# Tuning a helical minibinder against a fly lipid-recognition protein

The target is an MD-2-related lipid-recognition domain-containing protein from Calyptratae, the group that includes houseflies. All structures and binding effects here come from modeling, and none has been tested experimentally.

Target sequence: MNQFKFKIILLVVILLKTQPLSHSLTVKFTKFECFAFDKPFADIPKCYLKALARDKVALNLHVRLHQVPVPNVSVNAGFFIKGSTQMYRPFLYNNTVNFCKFLKNPNHLPFWKIVYSIIKPASNINHTCPYNHDIIVNNLVLDSGMLKMVPFPTGDYLVILRVAAYNHYKAEIRSYLSIKE

Starting binder, 72 residues: NEAESIRQQMQMLLSDPRIQETIRKFIEIVKNGDAGYSEEEKKEITDAAALYLELDQNLIERYKKAKKEEEQ

The site is largely hydrophobic. It spans the target's strand and loop residues P90 to N95, a helical patch around P110, F111 and I114, and a loop from K148 to P153. Each design was made from the reference, meaning the best binder so far, and compared with it.

## 1. M12Y, E54D and L55I

The binder's M12, in helix 1, rested on the target's F91. In helix 3, E54 hydrogen-bonded to the target's Y93 and F111 backbone while touching L109 and P110, and L55 packed against L92, Y93, F111 and P151.

The triple mutant was predicted to outperform the starting binder and became the reference. Y12 hydrogen-bonded to the target's P151 backbone, the shorter D54 preserved the glutamate's hydrogen bonds, and I55 stayed against L92, F111 and P151. The tyrosine's new bond may have helped, but no mutation was tested alone.

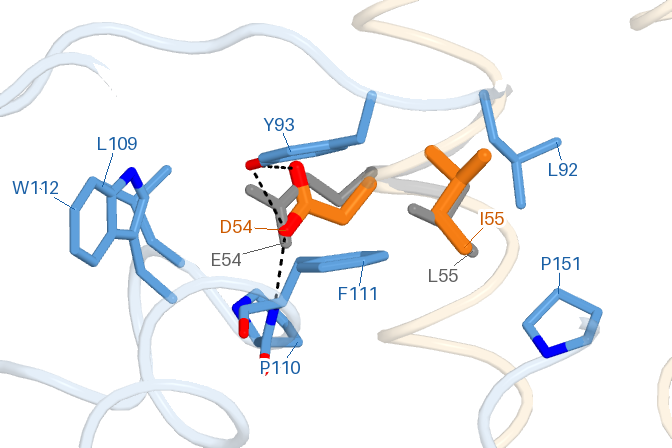
E54D and L55I near the target's L92, Y93, F111 and P151, with old side chains gray, new ones orange and target residues blue. Throughout, dashed lines are the polar contacts of just the one model drawn; the text goes by what most predictions agree on, which may be fewer bonds.

## 2. L51F

The binder's L51, in helix 3, nestled against the target's P110, F111, I114 and M149. For L51F, the model expected binding to fall sharply.

The ring traded P110 and M149 for V150 and P151, and the binder's D54 lost hold of the target's Y93. Extra bulk probably shifted the helix, at a cost that a new salt bridge from binder D47 to target K113 did not cover.

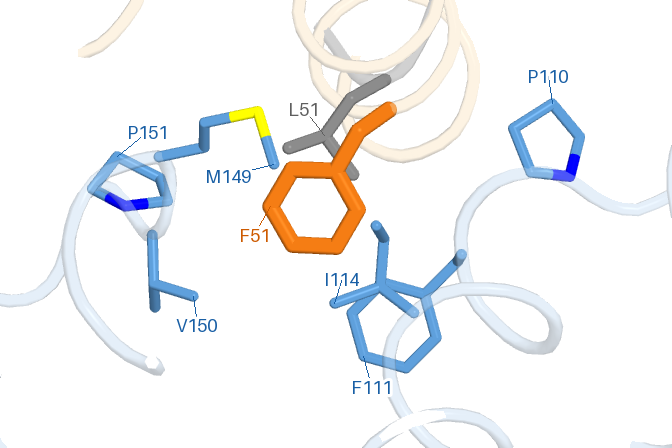
L51F among the target's P110, F111, I114 and M149.

## 3. Y12W, L51K and N58K

The binder's Y12 bonded to the target's P151 backbone, and L51 filled the patch around F111. N58, in helix 3, touched the target's Y93 and hydrogen-bonded to the N94 backbone.

Following these mutations, predicted binding was far weaker, and no reliable complex emerged. Burying lysine's charge in a greasy patch is a plausible cause, though any of the three could have contributed.

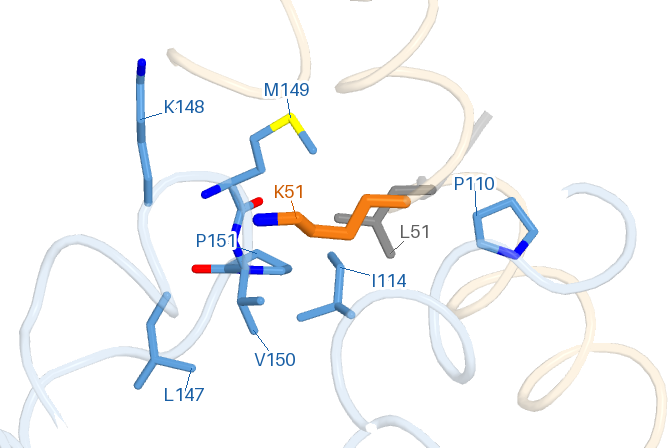
L51K, laid onto the reference pose, near the target's P110, I114 and M149.

## 4. R18M

The binder's R18, in helix 2, only grazed the target's K148, V150 and P151. Introducing R18M brought no real shift in predicted binding, so arginine stayed.

Methionine packed against P151, perhaps a fair exchange for the arginine's loose contacts.

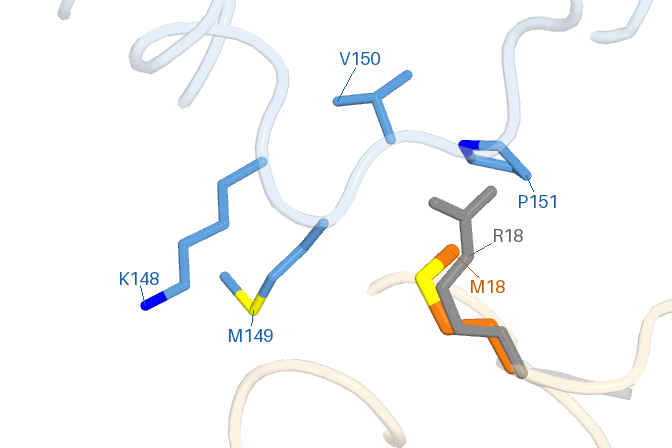
R18M beside the target's K148, V150 and P151.

## 5. S5K, A48K and N58K

The binder's S5, in helix 1, had no lasting target contact. In helix 3, A48 brushed the target's M149, while N58 engaged Y93 and N94.

This form was predicted to perform far worse than the reference, and the model could not place it with confidence. N58K was shared with design 3, which makes it a suspect without isolating its effect.

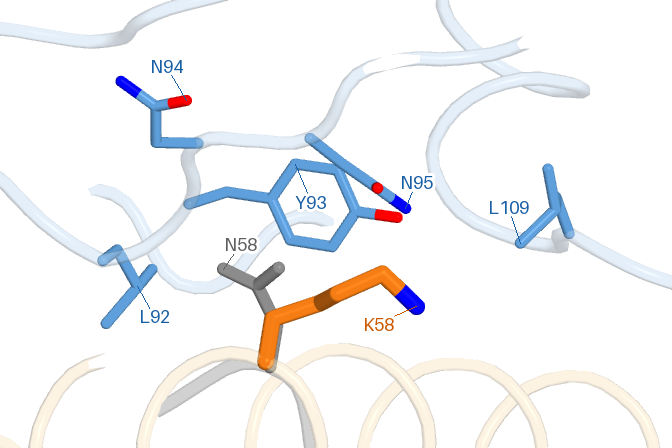
N58K, laid onto the reference pose, near the target's Y93, N94 and N95.

## 6. F26Y

The binder's F26, in helix 2, made no consistent contact with the target. For F26Y, the model expected binding to hold, and the reference was unchanged.

Tyrosine also stayed clear of the interface, so its hydroxyl presumably had nothing to offer there.

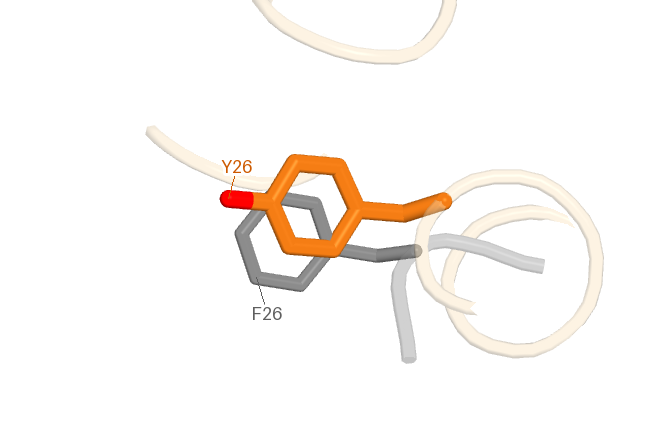
F26Y, with no target residue close enough to draw.

## 7. Q9E

The binder's Q9, in helix 1, lay on the target's F91 and hydrogen-bonded to the backbone of P90 and L92. With Q9E, the binder was predicted to bind more weakly.

Glutamate kept F91 and the L92 bond but lost P90, and the binder's R62 left the target's N94. Glutamine both donates and accepts hydrogen bonds, whereas charged glutamate only accepts, probably a poorer match for exposed backbone.

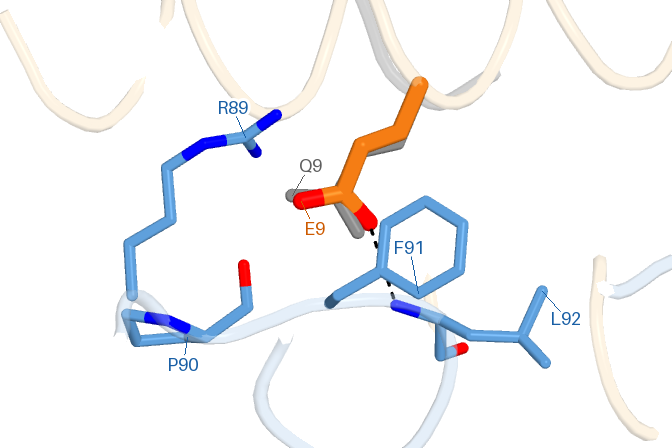
Q9E beside the target's P90, F91 and L92.

## 8. I19V

The binder's I19, in helix 2, packed against the target's P151. Trimming it to valine gave a predicted improvement in binding, and I19V joined the reference.

V19 hardly reached P151, but other binder residues gained contacts: Y12 with the target's F91, D16 with P151, and R18 through a hydrogen bond to the V150 backbone. Removing a methyl group may have let these neighbors settle closer.

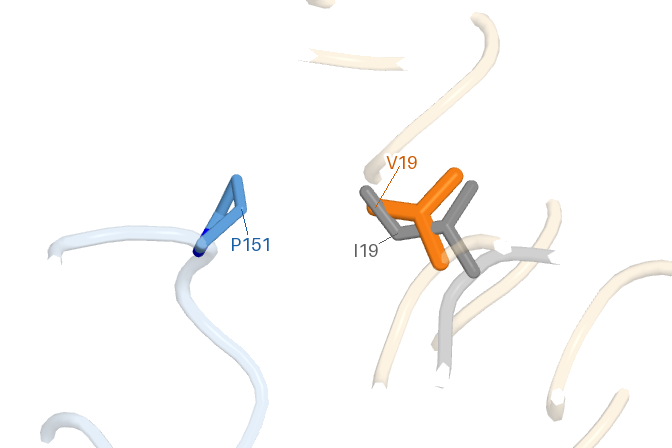
I19V next to the target's P151.

## 9. V19F

The binder's V19 sat just within reach of the target's P151. The V19F form was predicted to perform worse than the reference.

Phenylalanine found no stable target contact, and the binder's Y52 lost its packing on the target's M149. As in design 8, less bulk here seemed to suit the surrounding interface.

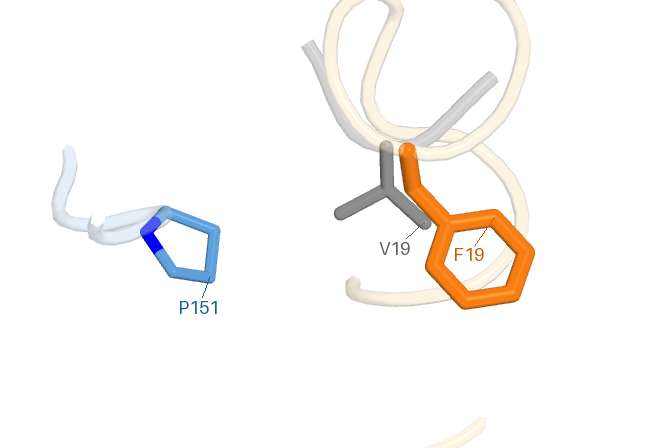
V19F near the target's P151.

## 10. Y12W

The binder's Y12 now packed against the target's F91, L92 and P153 and bonded to the P151 backbone. For Y12W alone, the model expected binding to fall.

Tryptophan covered the same residues but lost the hydrogen bond, and the binder's L13 and D16 came off the target's P151. Tyrosine probably fits better because it pairs a smaller ring with a well-placed hydroxyl.

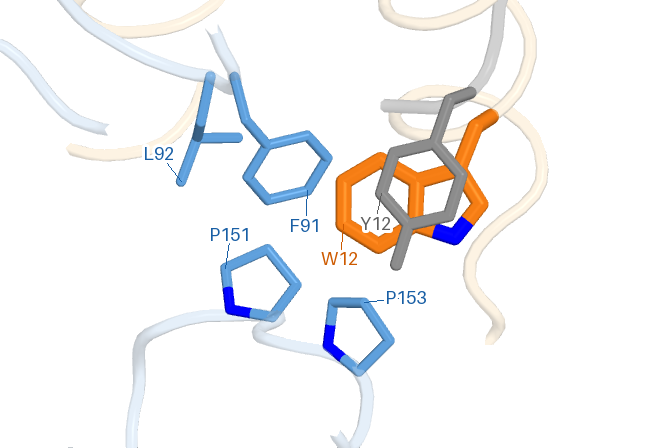
Y12W among the target's F91, L92, P151 and P153.

## 11. L13M, A48L and L59N

The binder's L13, in helix 1, touched the target's P151. In helix 3, A48 touched M149 and L59 touched L92. After these mutations, modeled binding was much weaker.

M13 and L48 kept their partners, but polar N59 scarcely met L92. The binder's Y12 also lost F91, L92 and its backbone bond. Disrupted packing around the target's L92 is a likely explanation, though no single mutation can be blamed.

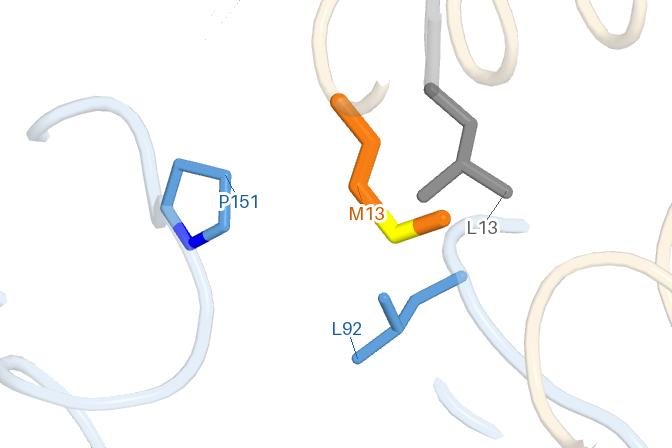
L13M near the target's L92 and P151.

## 12. R62K

The binder's R62, in helix 3, leaned on the target's N94. Swapping in lysine produced a decline in predicted binding.

K62 kept the charge and the packing, and even added a hydrogen bond to the N94 backbone, so the contacts do not explain the drop.

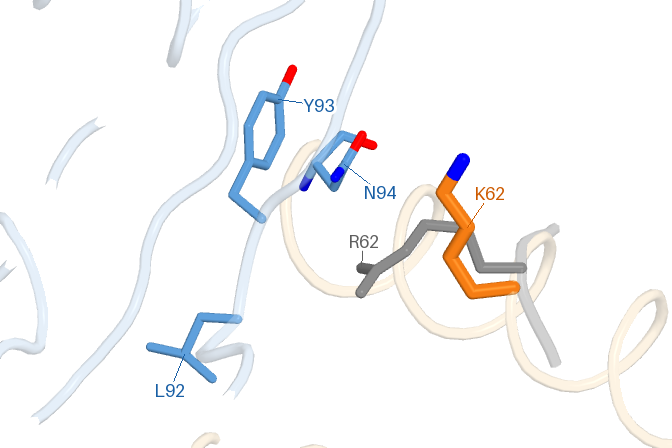
R62K beside the target's L92, Y93 and N94.

## 13. Q9A, R18H and R62V

The binder's Q9 bonded to the target's L92 backbone, and R62 touched N94. R18 now packed against M149 and P151 and hydrogen-bonded to the backbone of V150 and F152.

This form was predicted to fare far worse than the reference and had no dependable bound pose. Shortening three long polar side chains at once probably removed too much support.

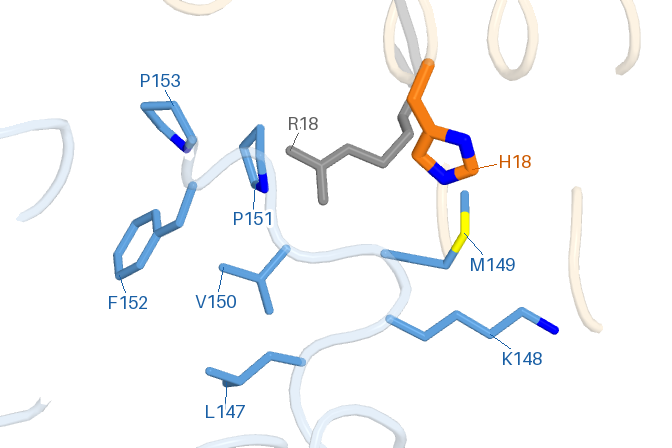
R18H, laid onto the reference pose, near the target's M149, V150, P151 and F152.

## 14. L51A

The binder's L51 sat against the target's P110, F111 and I114. For L51A, the model expected binding to drop.

Alanine touched the same residues but presumably filled the space less well, and the binder's K43 ended up near the target's like-charged K113. Taken with design 2, this suggests that leucine is about the right size.

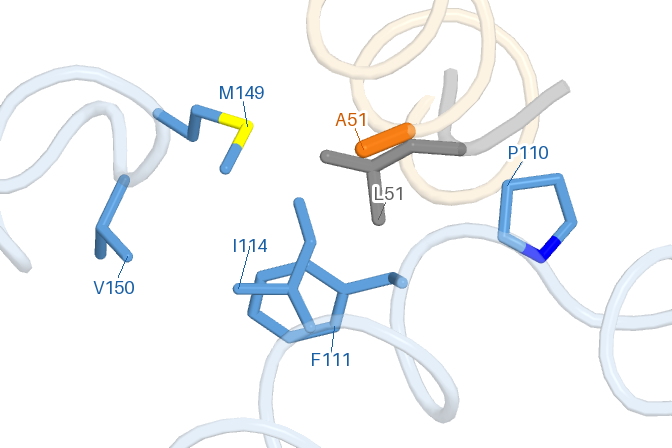
L51A facing the target's P110, F111 and I114.

## 15. V19F, A50K and R62N

The binder's V19 skimmed the target's P151, A50 in helix 3 skimmed P110, and R62 rested on N94. With all three changed, the binder was predicted to bind less strongly.

F19 had no steady partner, K50 remained marginal, and N62 bonded to the N94 backbone. The binder's Y12 lost its bond to P151. V19F was unfavorable alone and may account for part of the decline.

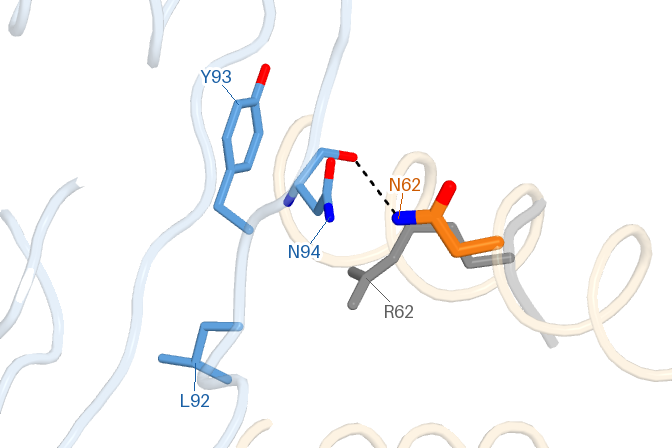
R62N beside the target's L92, Y93 and N94.

## 16. R18W

The binder's R18 lay along the target's M149 and P151, bonding to the V150 and F152 backbone. Introducing R18W lowered predicted binding.

Tryptophan made no lasting contact, and the binder's D16 lost the target's P151. A rigid ring probably cannot follow this loop as a flexible chain can. Methionine had been tolerated in design 4, though that was before R18 gained these bonds.

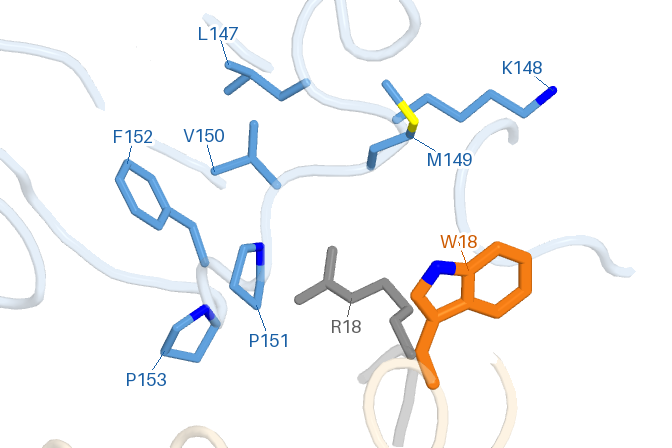
R18W near the target's M149, V150, P151 and F152.

## 17. L13F, Y52H and I55M

The binder's L13 touched the target's P151, and I55 packed against L92, Y93 and P151. Y52, in helix 3, covered M149 and P151 and hydrogen-bonded to the M149 backbone.

This form was predicted to perform far worse than the reference. F13 added L92 and M55 kept the isoleucine's partners, while H52 retained the hydrogen bond but lost its packing. The smaller, more polar ring is a plausible cause, though it was never tested alone.

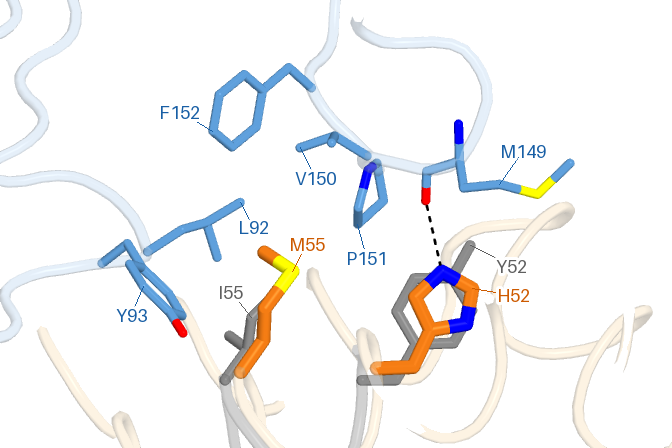
I55M and Y52H near the target's L92, Y93, M149 and P151.

## What this target wants from a binder

The best binder was design 8, carrying M12Y, I19V, E54D and L55I. It was predicted to bind far better than the starting design, with a confidently modeled interface.

Final sequence: NEAESIRQQMQYLLSDPRVQETIRKFIEIVKNGDAGYSEEEKKEITDAAALYLDIDQNLIERYKKAKKEEEQ

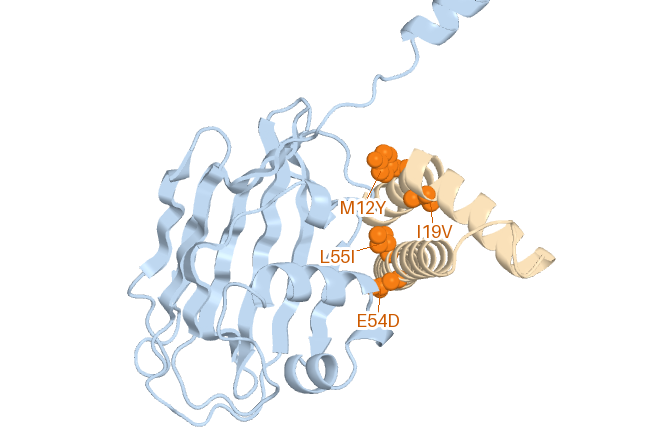
The final complex, with the target pale blue, the binder pale orange and side chains that differ from the start as orange spheres.

The predictions favor a snug hydrophobic center. Binder position 51 suits leucine against the target's P110, F111 and I114, while L13, I55 and L59 together cover P151, Y93 and L92. Tyrosines at 12 and 52 combine packing with hydrogen bonds to the backbone of the target's P151 and M149.

Around that center, the predictions favor polar side chains that reach the target's backbone: Q9 to L92, R18 to V150 and F152, D54 to F111, and N58 to N94. Position 62 did best as arginine and position 19 as a small valine. The evidence for positions 13, 52, 54, 55, 58 and 59 rests on contacts and combined mutations, so it is less certain.

The modeling argues against larger rings at binder positions 12, 18, 19 and 51, alanine at 51 and a negative charge at 9. Lysine at 48, 51 or 58 also deserves caution, although each appeared only alongside other mutations.